The target was carbon monoxide dehydrogenase subunit G from Pseudomonadota.

Target sequence: MQLSEDHILPAPRDDVWAALHDPDVLRDCIPGCTELVAEGDDTLHASVTTKIGPVKATFKGTVSFSEERPPESFVLGGEGKGGVAGFAKGQAHIFLDEHPAGTLLRYEVEVKLGGKLAQLGSRLIASTSRKLSAQFFESFAARFQQQDR

Starting nanobody, numbered sequentially along the chain: QVQLVESGGGLVQAGGSLRLSCAASGRTNIIYAMGWFRQAQGKEREFVATIRRSDGSTYYTNSVKGRFTISRDDATNTVYLQMNSLKPEDTAIYYCAARLSFLPRLRSRPEGYVYWGQGTQVTVSS

The predicted pose of the binder on its target:
């Protein structure tokens, strides 16, 4: 499954970059995230509970940062196991550009699912992914709106 | 966004001491950590030391451990590098740098640092 989107964030690029590299900010913005803590040199340990159609799973695994080019781009890699629901593995390429209204964030994400999750239809998986992305960026953008007033 | 200005470089005899300063100005709230790098003539820029803003924790390259101390003054947004027991091998241009990321793997790599000072020359004579 692939998803790509653009978002205009009302903050300077360096501020957006710093927030994307703050585990506390990410934990607060990721829907269903109960744990996101630093582990090792380039990884975070993550626990995320979400529902995809009739399947509810708590995924535990890692998020890794790579191909860092501050403050312009980086890659997030992730994988996790959701017990009997199966597993998820993904990669996101994230790009930040300066914009008159703040920062243009563009991302391209690829996700593979296995187990019960792989038996769900691609339409349900895509709609759930868009919902989770929208919730994340709504929360993320809200953290900057106090500065724009 | 952030400007870094180094001072305190100079000529010193082997075994002597120098204290470098780096003043940060501008939008300093986004800085996760500040550090020092150095570049000797004909060599690549190498990591020296870094200090985390949130808790003051420090990390040093092995060749300066026990001789150099990085410290900070949050009231003035200034970071210091106290260099003791200096050796001719410490001769280099010293650069102050700031990074915006928590990632431990990047703390000792130049590509992890977004802002850089102009550098200050340290020369240690034998």
């Amino acid at each position: 499954m692939q998803l790509s989107e653009d978002h205009i964030l009302p903050a300077p690029r360096d501020d957006v970059w710093a927030a994307l590299h703050d585990p506390d900010v990410l934990r607060d913005c990721i829907p269903g995230c109960t744990e996101l803590v630093a582990e090792g040199d380039d990884t975070l340990h993550a626990s995320v509970t979400t529902k995809i159609g009739p399947v509810k799973a708590t995924f535990k695994g890692t998020v890794s940062f790579s191909e860092e080019r501050p403050p312009e781009s980086f890659v997030l890699g992730g994988e996790g196991k959701g017990g009997v629901a199966g597993f998820a593995k993904g990669q996101a390429h994230i790009f930040l550009d300066e914009h008159p209204a703040g920062t243009l964030l563009r991302y391209e994400v690829e996700v593979k699912l296995g187990g019960k999750l792989a038996q769900l239809g691609s339409r349900l998986i895509a709609s759930t992914s868009r919902k989770l992305s929208a919730q994340f960026f709504e929360s993320f953008a809200a953290r900057f709106q106090q500065q724009d007033r | 966004q952030v400007q870094l200005v180094e001072s305190g470089g100079g000529l010193v005899q082997a075994g002597g001491s120098l204290r470098l300063s780096c003043a940060a100005s501008g939008r300093t709230n986004i800085i996760y950590a500040m550090g020092w790098f150095r570049q000797a003539q004909g060599k690549e820029r190498e990591f020296v030391a870094t200090i985390r803003r949130s808790d003051g924790s420090t990390y040093y390259t092995n060749s300066v451990k026990g001789r150099f101390t990085i410290s900070r003054d949050d009231a003035t947004n200034t970071v210091y590098l106290q260099m003791n027991s200096l050796k001719p091998e410490d001769t280099a241009i010293y650069y102050c740098a700031a990074r915006l990321s928590f990632l431990p793997r990047l703390r000792s790599r130049p590509e992890g640092y977004v802002y850089w000072g102009q550098g200050t020359q340290v020369t240690v004579s034998s």

All structures and changes in binding described here were computed, not measured.

## Arg27→Leu

The Arg27→Leu mutant was built from the starting design and was predicted to be a far weaker binder. In CDR1, Arg27 had rested against target Pro12 and formed a salt bridge with target Asp15. The mutant could not be placed reliably on the target, plausibly because leucine cannot pair with that charge. The starting design remained the current lead.

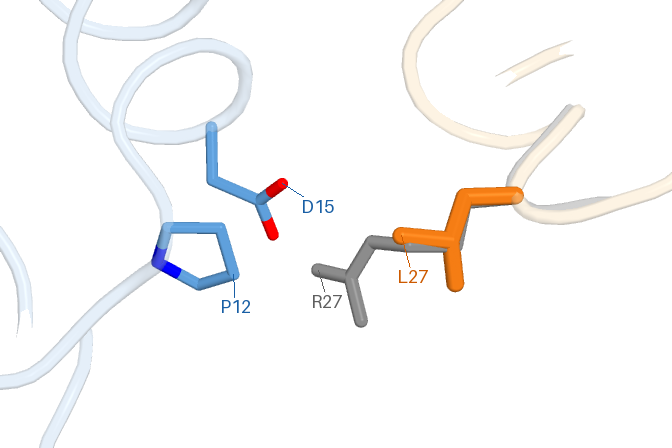
Arg27→Leu overlaid on the earlier pose, with the old side chain in gray, the new one in orange, and target Pro12 and Asp15 in blue. Each close-up shows one of several predicted models, with close polar atoms joined by dashes; the text goes by what most predictions agree on, which may be fewer bonds.

## Pro104→Leu/Arg105→Lys

The Pro104→Leu/Arg105→Lys mutant was expected to gain affinity, and it became the current lead. Within CDR3, the backbone hydrogen bond to target Asp41 shifted from residue 105 to Leu104, which has the amide hydrogen that proline lacks. Lys105 kept the salt bridge to target Asp42 and the hydrogen bond to the backbone of target Phe65, while binder Leu103 newly touched target His21. Neither mutation could be credited alone.

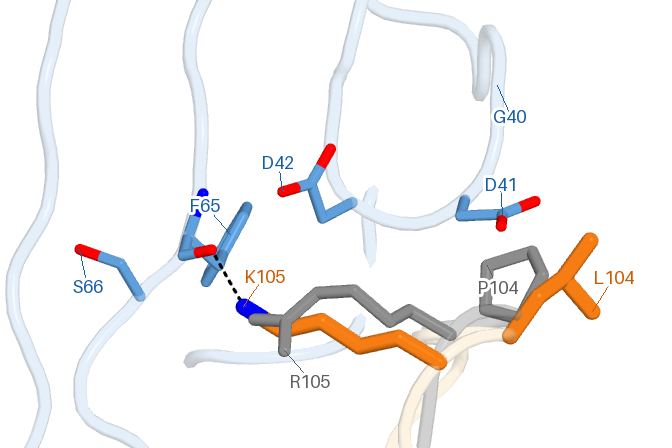
Pro104→Leu/Arg105→Lys beside target Asp41, Asp42 and Phe65.

## Val114→Lys

Relative to the current lead, Val114→Lys made the nanobody a much poorer predicted binder. Val114, late in CDR3, had only grazed target Asp14 and Pro70. Despite the nearby acid, the lysine mutant had no dependable binding pose, and such light contacts did not explain so large a loss.

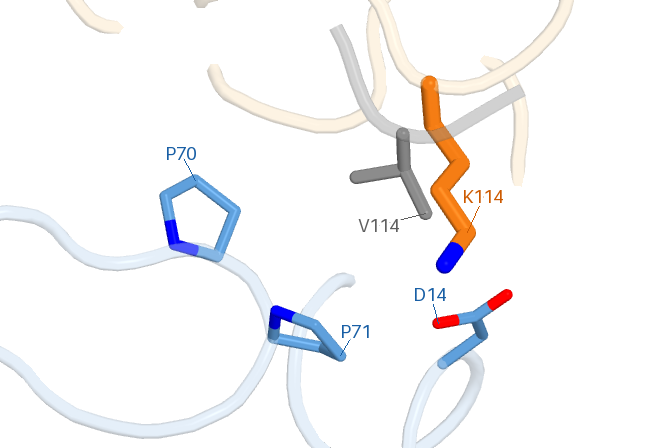
Val114→Lys near target Asp14, Pro70 and Pro71.

## Ala33→Asn/Phe102→Asn

Built from the current lead, Ala33→Asn/Phe102→Asn was modelled as the stronger binder, and both mutations were carried forward. In CDR3, Phe102 had lain against target His21, Pro23, Ala38, Leu44 and Phe65. Asn102 traded that packing for a hydrogen bond between its backbone and that of target His21.

Binder residue 33, in CDR1, made no lasting contact before or after, but its neighbour Tyr32 now met target Ala18 and hydrogen-bonded to target Asp22. Binder Leu103 lost contact with target His21, Asp42 and Glu68. The loops may have settled differently, through either mutation or both.

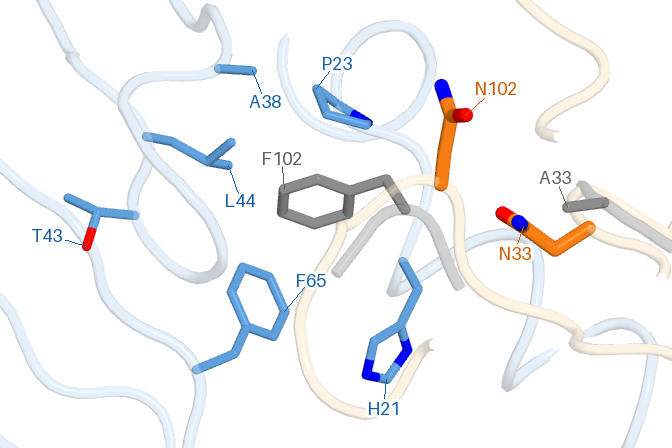
Ala33→Asn/Phe102→Asn with target His21, Pro23, Leu44 and Phe65.

## Ile30→Tyr

The Ile30→Tyr mutant was predicted to lose much of the current lead's affinity. Ile30 in CDR1 had sat against Asp14, Asp15 and Ala18 on a target helix. Tyrosine gave up the Asp14 contact, and binder Leu100 came away from target Ala18, suggesting that the ring was too bulky for a close fit.

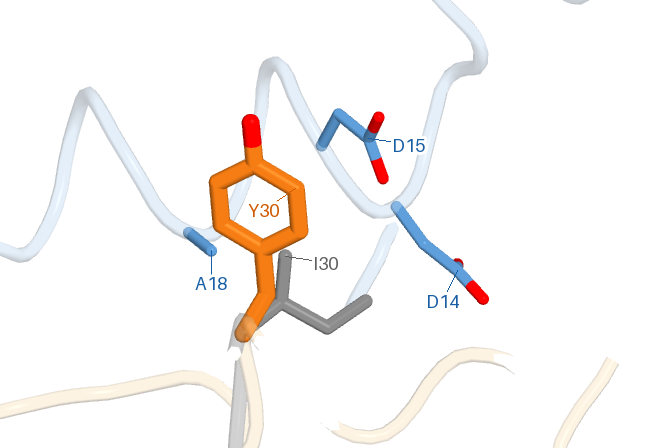
Ile30→Tyr against target Asp14, Asp15 and Ala18.

## Ser101→Thr/Leu104→Arg

Compared with the current lead, Ser101→Thr/Leu104→Arg gave a far poorer computed binder. Thr101 still touched target His21, and Arg104 added a salt bridge to target Asp41. However, binder Asn102 lost its backbone bond to target His21, while binder Ile30 and Tyr32 parted from target Asp15 and Ala18, respectively. The new charge pair apparently did not make up for these losses.

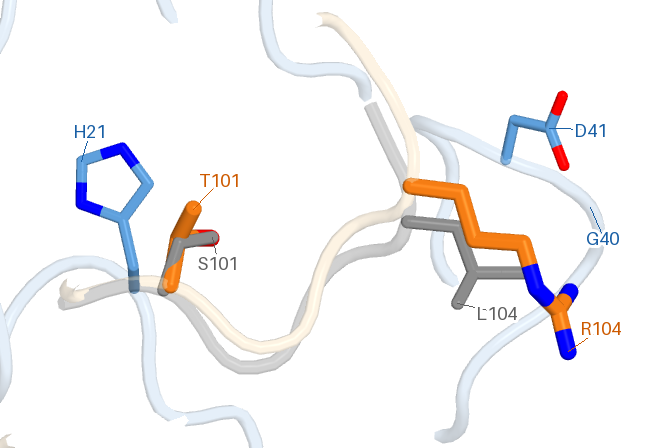
Ser101→Thr/Leu104→Arg with target His21, Gly40 and Asp41.

## Tyr32→Arg

The Tyr32→Arg mutant, made from the current lead, was by far the weaker binder in the prediction. Tyr32 had contacted target Ala18 and hydrogen-bonded to target Asp22. Arginine scarcely reached either, and binder Ile30 also lost its hold on target Ala18. A flat ring with a hydroxyl seemed to suit this spot better than a flexible positive side chain.

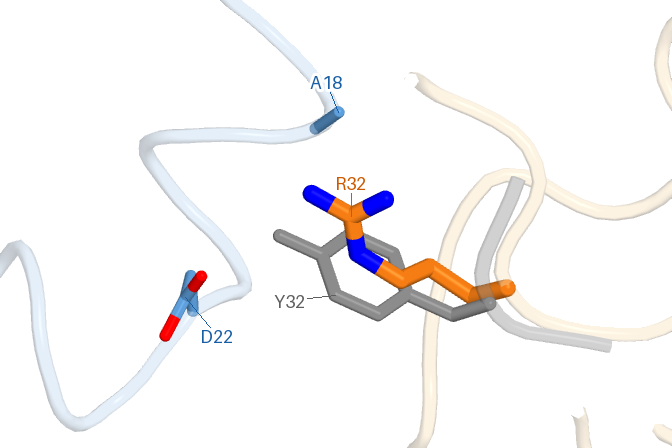
Tyr32→Arg beside target Ala18 and Asp22.

## Leu100→Arg/Tyr115→Gly

The Leu100→Arg/Tyr115→Gly mutant was expected to lose affinity sharply. In the current lead's CDR3, Leu100 had leaned on target Asp14 and Ala18, and Tyr115 had hydrogen-bonded to the same aspartate. No trustworthy complex emerged. Charging a packing position, removing the tyrosine side chain, or both could have been responsible.

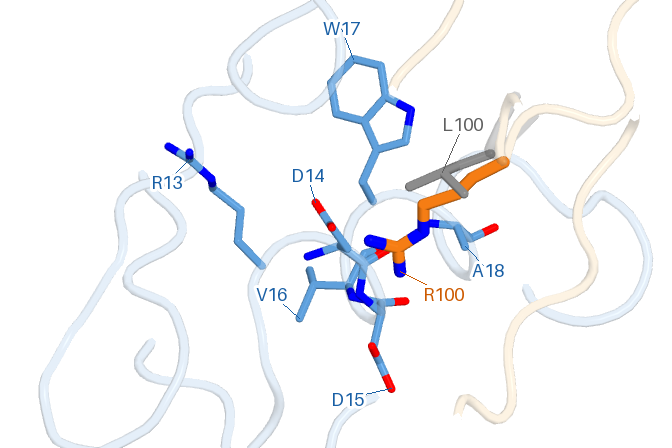
Leu100→Arg overlaid on the earlier pose, near target Asp14, Trp17 and Ala18.

## Lys105→Arg

Relative to the current lead, Lys105→Arg made a better predicted binder, and the restored arginine was kept. Like lysine, it formed a backbone bond with target Asp41 and a salt bridge with target Asp42. It also bridged to target Glu68 and lay against target Phe65, hydrogen-bonding to its backbone. The broad guanidinium group probably helped by engaging several partners at once.

Nearby, binder Leu103 reached target Leu44 and binder Arg107 paired with target Asp41, although binder Leu104 lost its backbone bond to that aspartate.

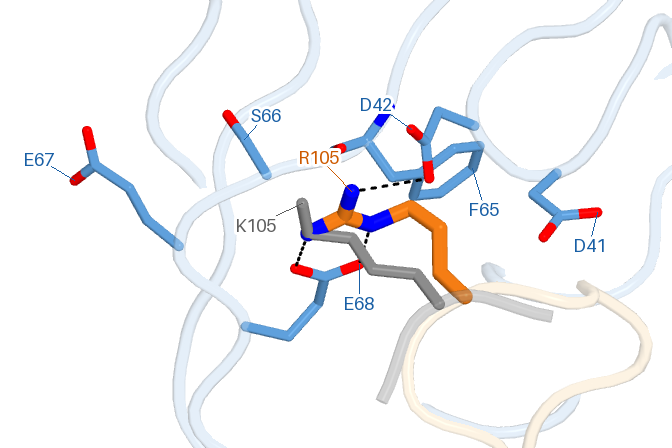
Lys105→Arg among target Asp41, Asp42, Phe65 and Glu68.

## Ser101→Leu/Leu104→Asn

The Ser101→Leu/Leu104→Asn mutant was derived from the current lead and was computed to bind far more weakly. Ser101 had touched target His21, and Leu104 target Asp41. Leucine may have crowded the histidine, but the mutant's placement was uncertain and the two effects could not be separated.

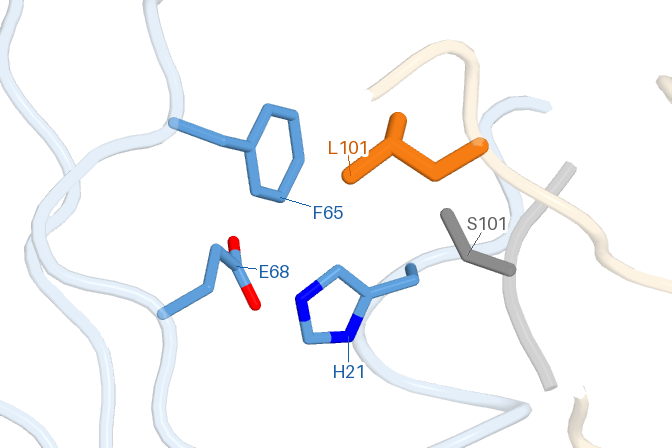
Ser101→Leu with target His21, Phe65 and Glu68.

## Leu103→Val/Arg107→Trp

A large loss of affinity was predicted for Leu103→Val/Arg107→Trp. In the current lead, Leu103 had covered a nonpolar patch of target Pro23, Leu44 and Phe65, while Arg107 had formed a salt bridge with target Asp41. Valine has less reach and tryptophan has no charge, so either could explain why the mutant found no convincing pose.

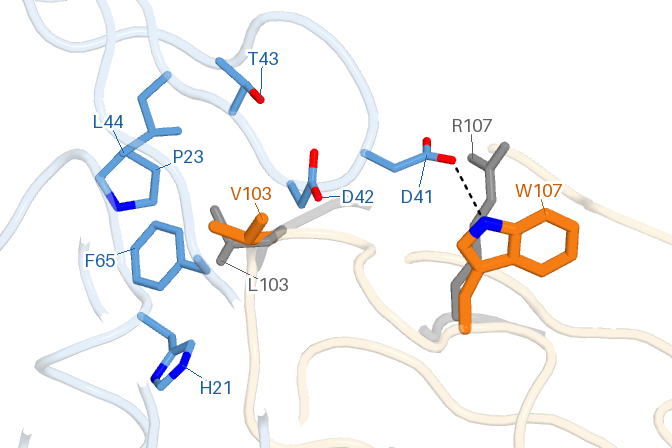
Leu103→Val/Arg107→Trp with target Pro23, Asp41, Leu44 and Phe65.

## Arg107→Ser

Against the current lead, Arg107→Ser made the nanobody a far poorer binder in the model. A short, neutral serine could not replace the salt bridge to target Asp41, and the bound arrangement was left unresolved. This single mutation suggested that the arginine mattered in itself.

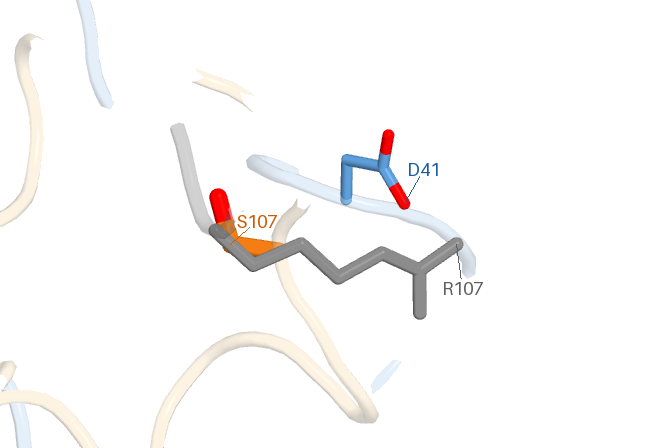
Arg107→Ser beside target Asp41.

## Leu104→Pro/Glu111→Ser

The Leu104→Pro/Glu111→Ser mutant was predicted to bind about as well as the current lead, which stayed in place. Proline preserved the contact with target Asp41, and CDR3 residue 111 only brushed target Pro70 in either form. Leu104 no longer made its backbone hydrogen bond, which may be why proline was tolerated.

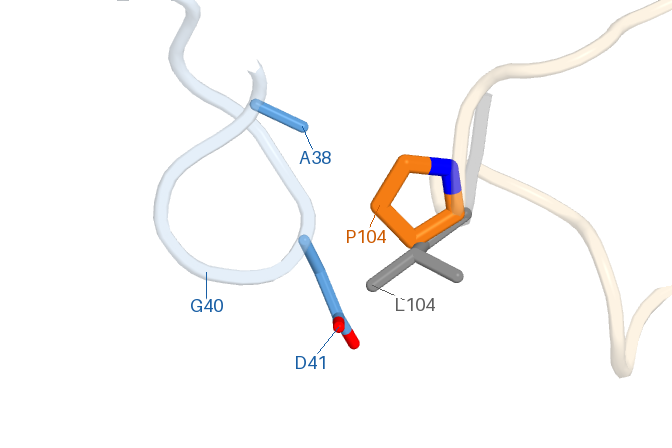
Leu104→Pro near target Ala38, Gly40 and Asp41.

## Ile30→Asn/Leu104→His

The Ile30→Asn/Leu104→His mutant was expected to fall far below the current lead in affinity. Ile30 had fitted against target Asp14, Asp15 and Ala18, and Leu104 against target Asp41. The more polar replacements may have packed less well, but the modelled complex was too uncertain to show which mattered.

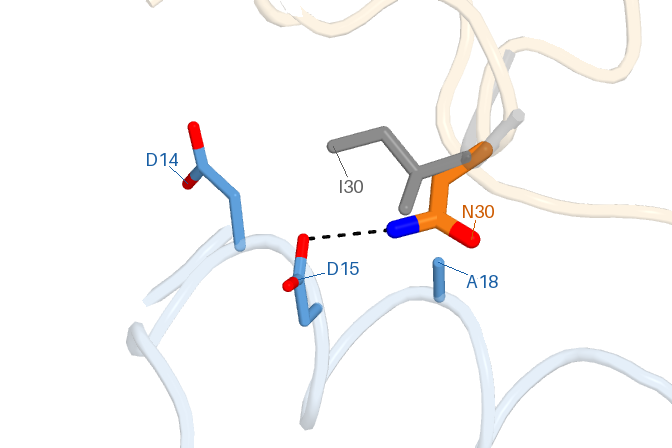
Ile30→Asn with target Asp14, Asp15 and Ala18.

## Leu104→Ile/Glu111→Val

Relative to the current lead, Leu104→Ile/Glu111→Val produced a much poorer predicted binder. Ile104 touched target Gly40 as well as Asp41, and Val111 merely skimmed target Glu68 and Pro70. Elsewhere, binder Leu103 left target Leu44, and binder Arg107 lost its salt bridge to target Asp41. Both new residues branch next to the backbone, and either might have reshaped CDR3.

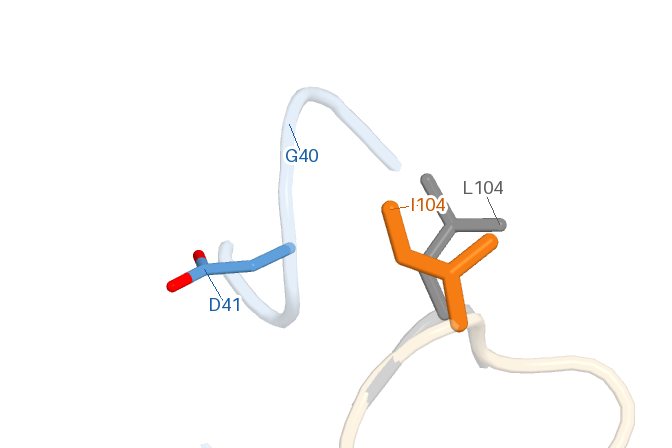
Leu104→Ile beside target Gly40 and Asp41.

## Ser101→Gln

Built from the current lead, Ser101→Gln was modelled as a far weaker binder. Glutamine still contacted target His21, but binder Asn102 lost its backbone bond there, and binder Tyr32 left target Ala18. Binder Leu103 exchanged target Pro23 for Glu68, and binder Leu104 regained its backbone bond to target Asp41. The longer side chain probably displaced the loop.

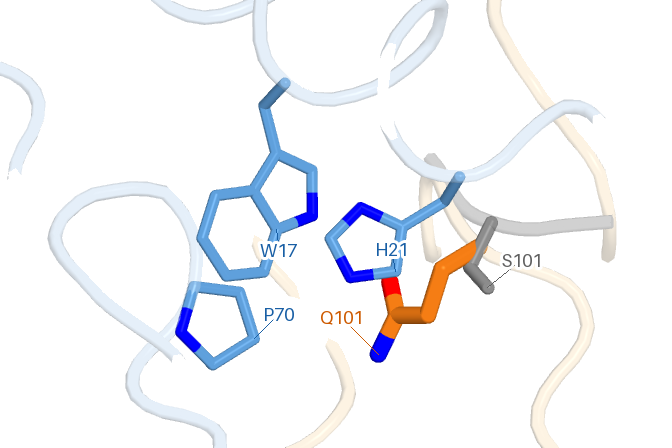
Ser101→Gln among target Trp17, His21 and Pro70.

## Leu100→His/Arg105→His

The Leu100→His/Arg105→His mutant was computed to lose a great deal of affinity. In the current lead, Leu100 had nestled against target Asp14, Trp17 and Ala18, and Arg105 had bridged target Asp42 and Glu68. No reliable pose was found. Histidine is more polar than leucine and, unlike arginine, is short and mostly uncharged, so either mutation could have hurt.

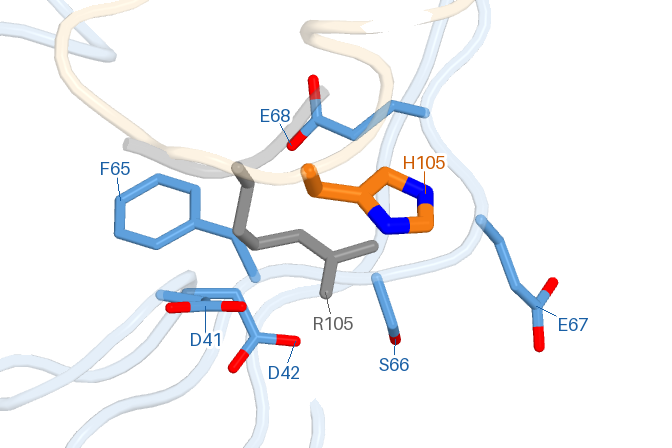
Arg105→His with target Asp41, Asp42, Phe65 and Glu68.

## Arg27→Met

Compared with the current lead, Arg27→Met made a far poorer predicted binder. Methionine is long and flexible but cannot form the salt bridge that Arg27 had made with target Asp15, and the mutant had no well-defined position on the target. Together with the leucine result, this pointed to a need for the charge.

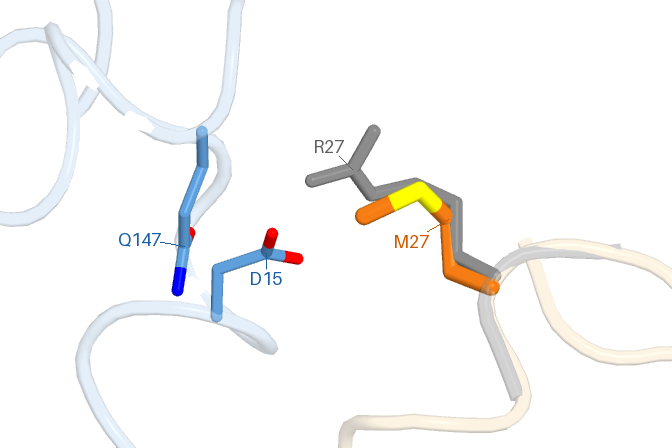
Arg27→Met overlaid on the earlier pose, near target Asp15 and Gln147.

## What the predictions favored

The best design carried Ala33→Asn/Phe102→Asn/Pro104→Leu, with Arg105 restored. It was predicted to bind far better than the starting nanobody, through a confidently modelled interface.

Final sequence: QVQLVESGGGLVQAGGSLRLSCAASGRTNIIYNMGWFRQAQGKEREFVATIRRSDGSTYYTNSVKGRFTISRDDATNTVYLQMNSLKPEDTAIYYCAARLSNLLRLRSRPEGYVYWGQGTQVTVSS

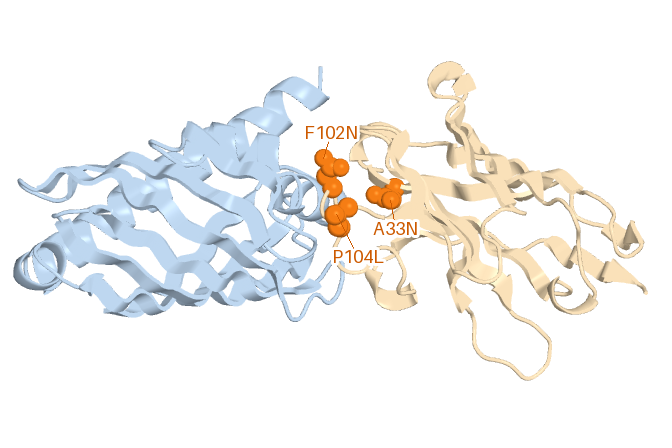
The final complex, with the target in pale blue, the binder in pale orange, and side chains that differ from the start as orange spheres.

On this acidic surface, the predictions favored arginine at particular binder positions: 27 for target Asp15, 105 for target Asp42 and Glu68, and 107 for target Asp41. They preferred aliphatic packing from binder Ile30 and Leu100 around target Asp14 and Ala18, and from binder Leu103 on target Pro23, Leu44 and Phe65. Binder Tyr32 and Tyr115 supplied hydrogen bonds to target Asp22 and Asp14, respectively. A small serine at binder position 101 appeared to let the adjacent Asn102 backbone bond with target His21.

The predictions argued against neutralizing those arginines, putting a bulky ring at binder position 30, or enlarging residue 101. They also discouraged adding positive charge indiscriminately: mutants that placed it at binder positions 32 or 114, or at 100 or 104 alongside another mutation, all fared far worse.